Scientist: An exposed phenylalanine on a helix marks this site on a phage protein from Alphaproteobacteria, paired here with a 73-residue minibinder.

The target, possibly one domain of the protein, is: MSGPVLLQWNGEAFQPANRHWARECDKRFVVGEFYTLAEHNDRSMNSHRHYFAAVADAWRNLPEQYSGLPFAESAEHLRAYALIKKGYCDTHTIVCSSKAEAKRLAAFIRPIDAFSAVDVKEATVTRYVAKSQSMKAMDKQEFQESKTAVLDFLDDLIGVERGTTQRNAGAAA

The starting binder is: EPRTLEPLMLKLMELADEKGLDPPDFDEGPGKAAATSLDGQERNVEALISRYGSGELAEEFRRIMRAYFAARR

Folding the sequences together gives this model.
């Protein structure tokens, strides 16, 4: 029943954040005992699951005109595409000696990762890799920002009012 | 410790050019997906190494590949 305890790192040790949490520590812990600490992630599993359900719903409702495109292959392809399009990605750039060489190199790079995007501009090859939205890879603030950006992008792509994809997934739950 | 696989892909391309081999033809059709998991990505890179590499050089490339994917797991 007890929730996490709020502690503050002071540069040397973790301390209760205030008198309330100090009293909670006195109730829960024994002076002189060892306890293992782990960073508590505020982002809930239910919010995470709702988001992925919203993306799956958007994928199922993609307009027919997108059928057969790489980002339409699955909900996961669509999510990665949206993340890349909204700038939630890492980039890897190689400058080749010619445009022809860049095109050949892209052919070797594309099969590595189904979720990355490869762009060739002049002699430059750029690979975009969507950032992971897992609780291990992304904090609460960045997750919320990227979630909003992705859902807005998907609503725009489908041609519906912003917020629709999130509301539909919540209603179907 | 490799941060990207692009240098390895460049070396494979150079080997393909030396051998007169065509580059990979990975048109994106339904069910012809590039890897969607780390295991599948590693299998795709292995397939490229097997096709374009040979002998001792291919084993060096496999060590680089394994180090890259181990760091991502």
């Amino acid at each position: 029943m007890s929730g996490p305890v709020l502690l503050q790192w002071n540069g040397e040790a973790f301390q209760p954040a205030n008198r309330h949490w100090a009293r909670e520590c006195d109730k829960r812990f024994v002076v002189g005992e060892f306890y293992t600490l782990a960073e508590h992630n505020d982002r809930s599993m239910n919010s995470h699951r709702h988001y992925f359900a919203a993306v799956a719903d958007a994928w199922r409702n993609l307009p027919e005109q997108y059928s057969g495109l790489p980002f339409a292959e699955s909900a996961e392809h669509l999510r990665a595409y949206a993340l890349i399009k909204k700038g939630y990605c890492d980039t890897h750039t190689i400058v080749c000696s010619s445009k022809a060489e860049a095109k050949r190199l892209a052919a070797f790079i594309r099969p590595i990762d189904a979720f990355s995007a490869v762009d060739v501009k002049e002699a430059t090859v750029t690979r975009y890799v969507a950032k992971s939205q897992s609780m291990k890879a992304m904090d609460k603030q960045e997750f919320q920002e990227s979630k909003t950006a992705v859902l807005d992008f998907l609503d725009d792509l489908i041609g519906v009012e912003r917020g629709t994809t999130q509301r539909n997934a919540g209603a179907a739950a | 410790e490799p941060r990207t696989l692009e240098p390895l892909m460049l070396k494979l391309m150079e080997l393909a050019d030396e051998k007169g081999l065509d580059p990979p033809d990975f048109d994106e059709g339904p069910g012809k997906a590039a890897a969607t998991s780390l295991d599948g990505q590693e299998r795709n890179v292995e397939a490229l190494i097997s096709r374009y590499g040979s002998g001792e050089l291919a084993e060096e490339f496999r060590r680089i590949m394994r180090a890259y994917f181990a760091a991502r797991r």

Colleague: The structures and binding effects are all model predictions, so experiments might disagree. Each step modifies the best design so far, the template.

Scientist: What does A to K at position 34 do? That loop alanine has no steady target contact.

Colleague: It is predicted to destabilize the complex severely, leaving no reliable binding mode. Lost contacts don't explain that, though a long, charged side chain may not fit.

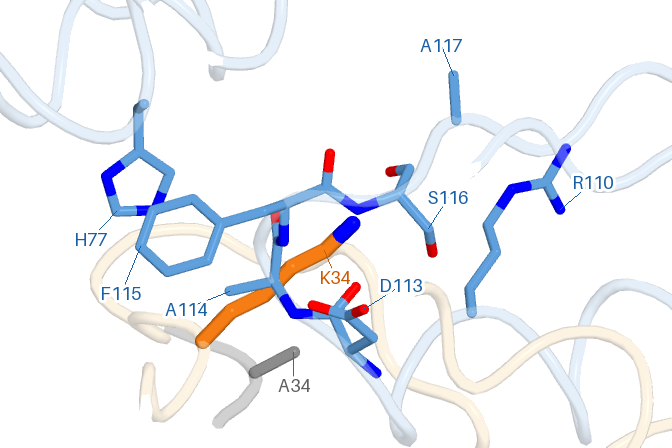
A to K at position 34 is overlaid on the template's pose, with the old side chain gray, the new one orange, and target residues including H77, D113 and A114 blue. Here and below, any dashes link polar atoms that lie close in one sampled model; the text follows the consensus of the predictions, so the two can differ.

Scientist: How about P to Y at position 7 with Q to W at position 41? In helix 1, P7 grazes target I94. In helix 2, Q41 lies against target I112 and hydrogen-bonds to D113.

Colleague: Predicted binding is greatly reduced, and the binder's placement becomes uncertain. Losing glutamine's hydrogen bond could matter, but neither replacement can be blamed separately.

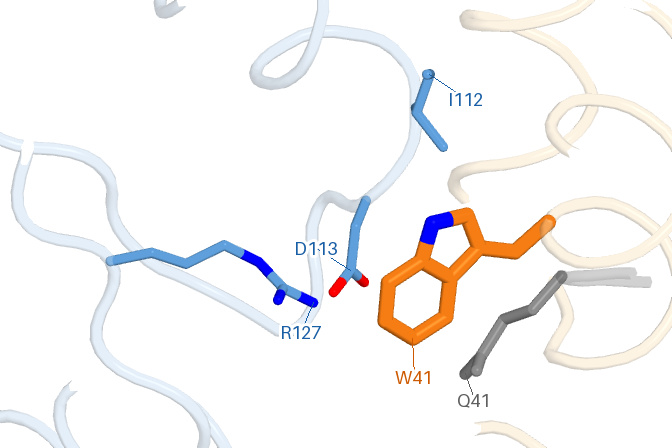
Q to W at position 41 appears with target I112, D113 and R127.

Scientist: D17, in helix 1, forms a salt bridge with target R104. What about D to R at position 17?

Colleague: On this template, it is expected to reduce affinity sharply. No dependable pose emerges, perhaps because a positive charge now replaces R104's negative partner.

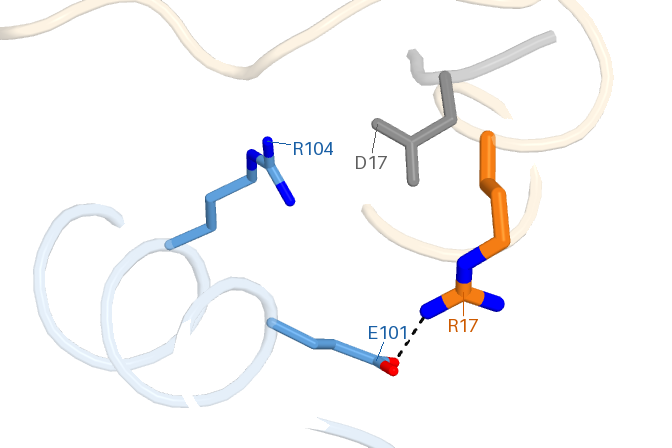
D to R at position 17 is shown beside target E101 and R104.

Scientist: And A to F at position 35? This loop alanine hydrogen-bonds to target A114, backbone to backbone.

Colleague: That is predicted to destabilize the complex greatly, with no settled pose. Backbone pairing needs a close approach, which a bulky ring probably obstructs.

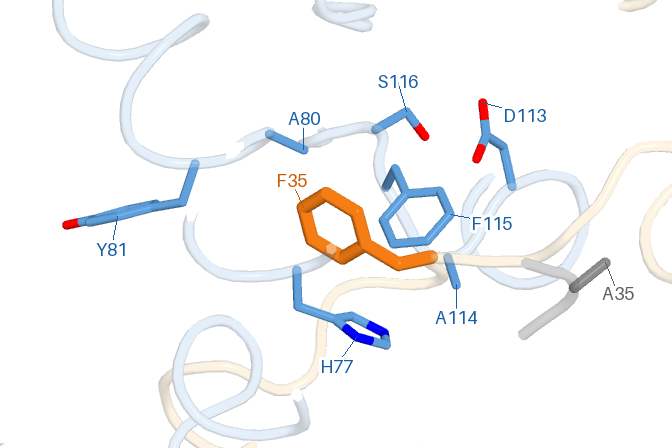
A to F at position 35 is overlaid on the template's pose near target H77, A114 and F115.

Scientist: What about D to S at position 17, putting a neutral residue opposite target R104?

Colleague: Predicted binding is much reduced, and the binder has no clear placement. Serine cannot form a salt bridge, which this template seems to need there.

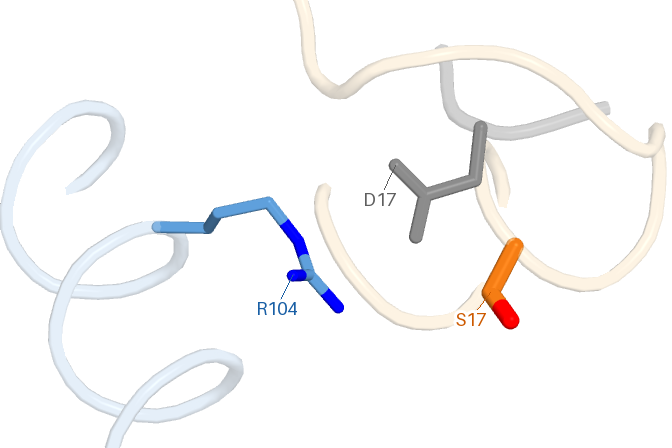
D to S at position 17 is superimposed on the template's pose beside target R104.

Scientist: The binder's loop residue P24 rests on target A107 and F108, that exposed phenylalanine. What follows P to W at position 24?

Colleague: It is expected to reduce affinity greatly, leaving the pose unresolved. Tryptophan may be too large, or the loop may need proline's rigidity.

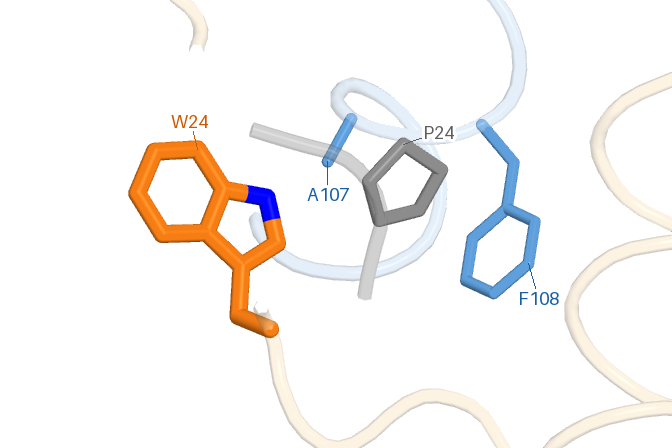
P to W at position 24 is overlaid on the template's pose at target A107 and F108.

Scientist: Suppose P to E at position 7 accompanies D to R at position 17. The old residues brush target I94 and pair with target R104, respectively.

Colleague: Predicted binding is greatly improved, and this becomes the template. E7 still only brushes I94, but R17 forms a salt bridge with target E101, and binder E6 gains a hydrogen bond to target H92. Since R17 alone fares badly, E7 appears to make the switch of partners workable, though its contacts don't reveal how. Its effect without R17 is unknown.

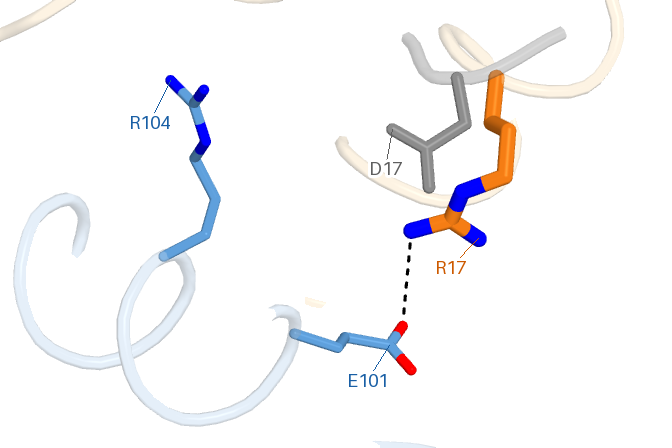
D to R at position 17 is drawn with target E101 and R104.

Scientist: What about A to N at position 33 plus A to V at position 35? In this loop, A33 touches target E73 and H77, while A35 makes backbone hydrogen bonds with target I112 and A114.

Colleague: Together they are predicted to destabilize the complex markedly. N33 only skims its partners, and V35 loses those bonds, merely grazing target F115. Branched valine may disrupt the backbone pairing, but this step doesn't isolate it.

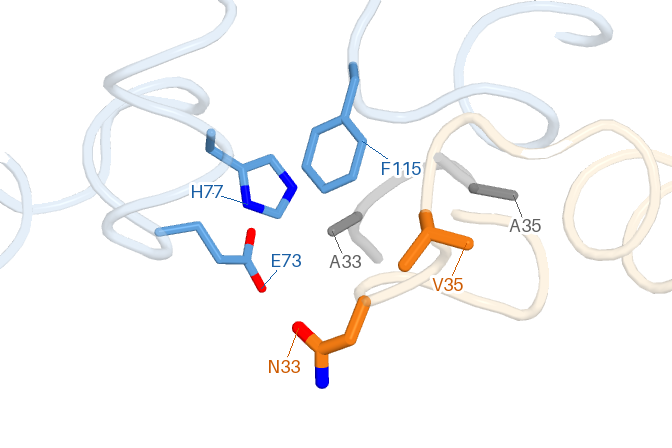
A to N at position 33 and A to V at position 35 appear near target E73, H77 and F115, with the old binder overlaid on the new pose.

Scientist: M13, in helix 1, lies against target R104, L105 and F108. How does M to K at position 13 fare?

Colleague: It is expected to reduce affinity drastically, and no convincing pose remains. Lysine probably puts a charge into a greasy patch, beside an already positive arginine.

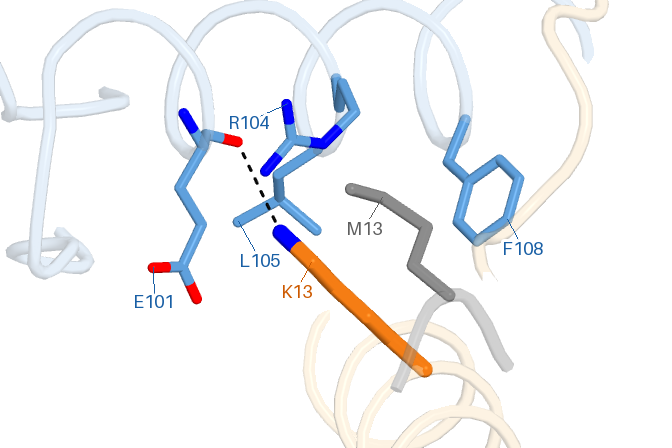
M to K at position 13 is shown among target E101, R104, L105 and F108.

Scientist: And T to Y at position 36? That loop threonine contacts target E76, H77 and F115.

Colleague: Predicted binding is strongly reduced. Tyrosine keeps those partners, reaches target A114 and hydrogen-bonds to H77. However, binder A33 loses its contacts, and binder A34 its backbone hydrogen bond to H77. The ring seems to gain its contacts by displacing its neighbours.

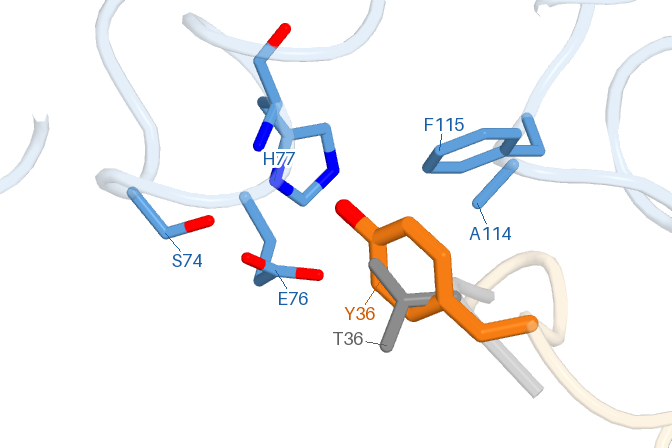
T to Y at position 36 appears with target E76, H77, A114 and F115.

Scientist: L5, early in helix 1, sits against target I112 and R127. What does L to Q at position 5 do?

Colleague: It is predicted to destabilize the complex substantially. Glutamine touches the same residues, but binder L10 loses contact with target E101 and L105. A polar amide probably covers I112 less favorably than leucine does.

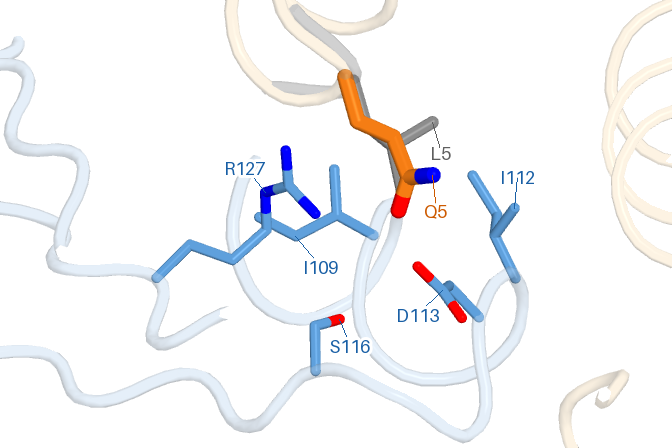
L to Q at position 5 is drawn near target I109, I112 and R127.

Scientist: Next door, binder E6 touches target I94, hydrogen-bonds to H92 and forms a salt bridge with R127. What about E to K at position 6?

Colleague: Predicted binding is severely reduced, with no trustworthy pose. Reversing the charge likely turns attraction to R127 into repulsion.

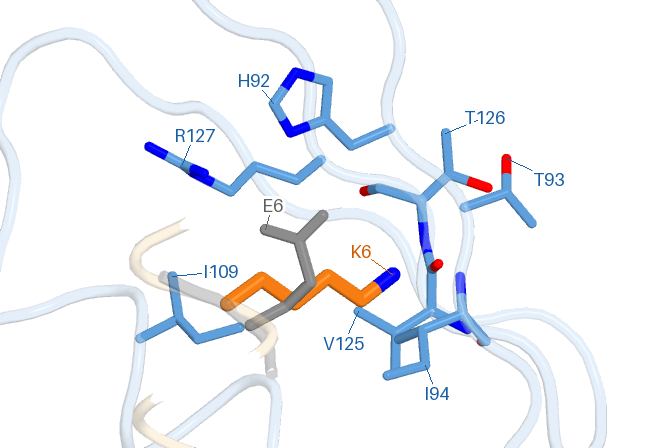
E to K at position 6 is overlaid on the template's pose near target H92, I94 and R127.

Scientist: And E to D at position 6, facing those same partners?

Colleague: That is expected to reduce affinity plainly, though less than lysine does. Aspartate keeps the contact with target I94 and the R127 salt bridge, but loses H92. Being one carbon shorter, it apparently cannot reach both polar partners.

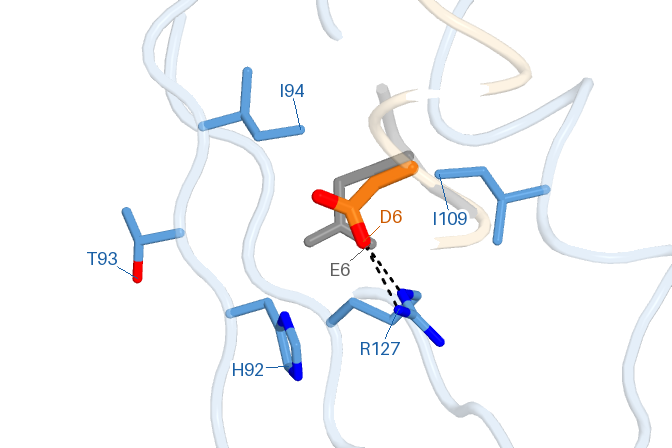
E to D at position 6 appears beside target H92, I94 and R127.

Scientist: What comes of A to P at position 33, where the loop alanine meets target E73 and H77?

Colleague: It is predicted to stabilize the complex, and joins the template. Proline touches only E73, while binder T4 gains contact with target H92. Its ring restricts the backbone, so it may hold the loop in a suitable shape.

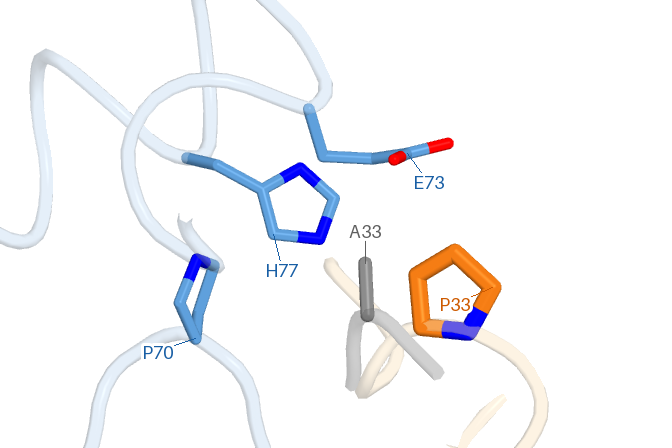
A to P at position 33 is shown with target P70, E73 and H77.

Scientist: V45, in helix 2, leans on target I112. How about V to Y at position 45?

Colleague: Predicted binding is greatly reduced, and the binder cannot be placed reliably. Binder L5 and Q41 also surround I112, probably leaving too little room for tyrosine.

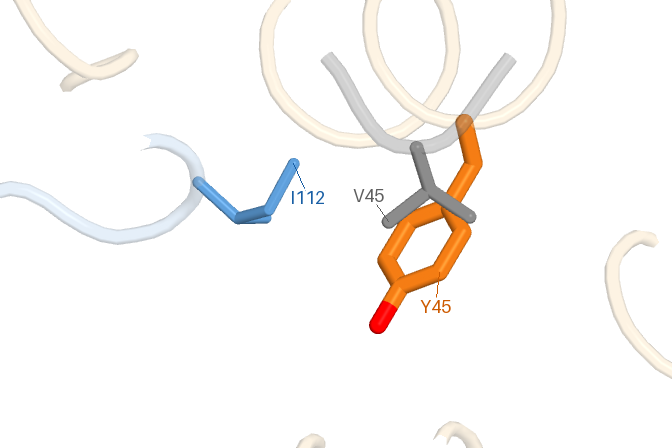
V to Y at position 45 is drawn beside target I112.

Scientist: The binder's loop residue F26 contacts target R104 and F108. What happens with F to P at position 26?

Colleague: The replacement is expected to enhance affinity, and is carried forward. Proline rests on target A107 instead. Binder M9 trades target F108 for I112, and binder L10 leaves target L105. A stiffer loop may help, but the contacts alone don't explain the gain.

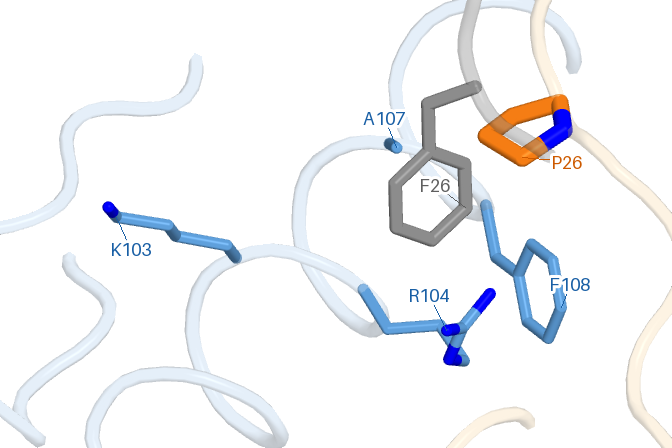
F to P at position 26 appears with target R104, A107 and F108.

Scientist: What about E to T at position 6, where glutamate still engages target H92, I94 and R127?

Colleague: It is predicted to destabilize the complex greatly. Threonine lies against target I94, L105 and I109, with neither the salt bridge nor the hydrogen bond. Taken with lysine and aspartate, this suggests that both charge and reach matter.

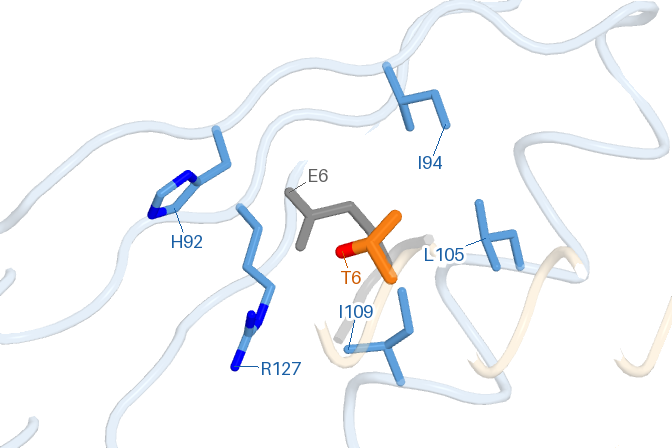
E to T at position 6 is shown among target H92, I94, L105, I109 and R127.

Scientist: Which design ranks best overall?

Colleague: The one with P to E at position 7, D to R at position 17, F to P at position 26 and A to P at position 33. Its predicted binding is greatly improved over the start, and its interface is confidently modelled.

Its sequence is: EPRTLEELMLKLMELAREKGLDPPDPDEGPGKPAATSLDGQERNVEALISRYGSGELAEEFRRIMRAYFAARR

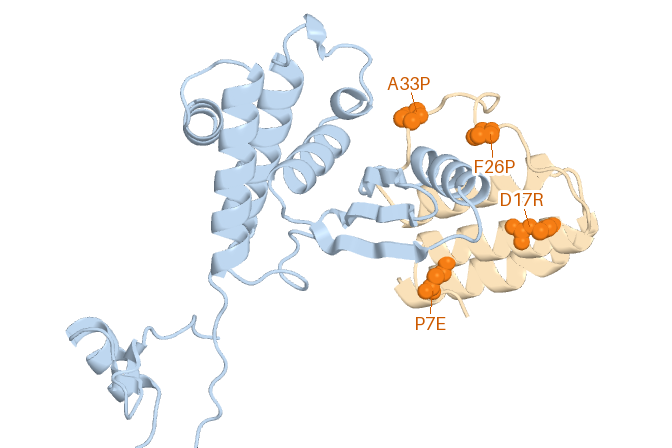
The whole complex shows the target pale blue and the binder pale orange, with side chains that differ from the start as orange spheres.

Scientist: So what does this target want from a binder?

Colleague: The predictions favor hydrophobic cover for the target helix bearing L105, F108, I109 and I112, supplied by binder L5, M9, M13, P24, V45, L48 and Y52. Around it, they favor glutamate at position 6 for target H92 and R127, and arginine at 17 for target E101, provided glutamate at 7 accompanies it. Binder Q41 and N44 add hydrogen bonds.

In the binder's loop, they favor prolines at 24, 26 and 33, and small residues at 34 to 36, where the backbone pairs with the target's. They disfavor added bulk at 24, 34 to 36 and 45, polar replacements at 5 and 13, and a shorter, neutral or positive side chain at 6.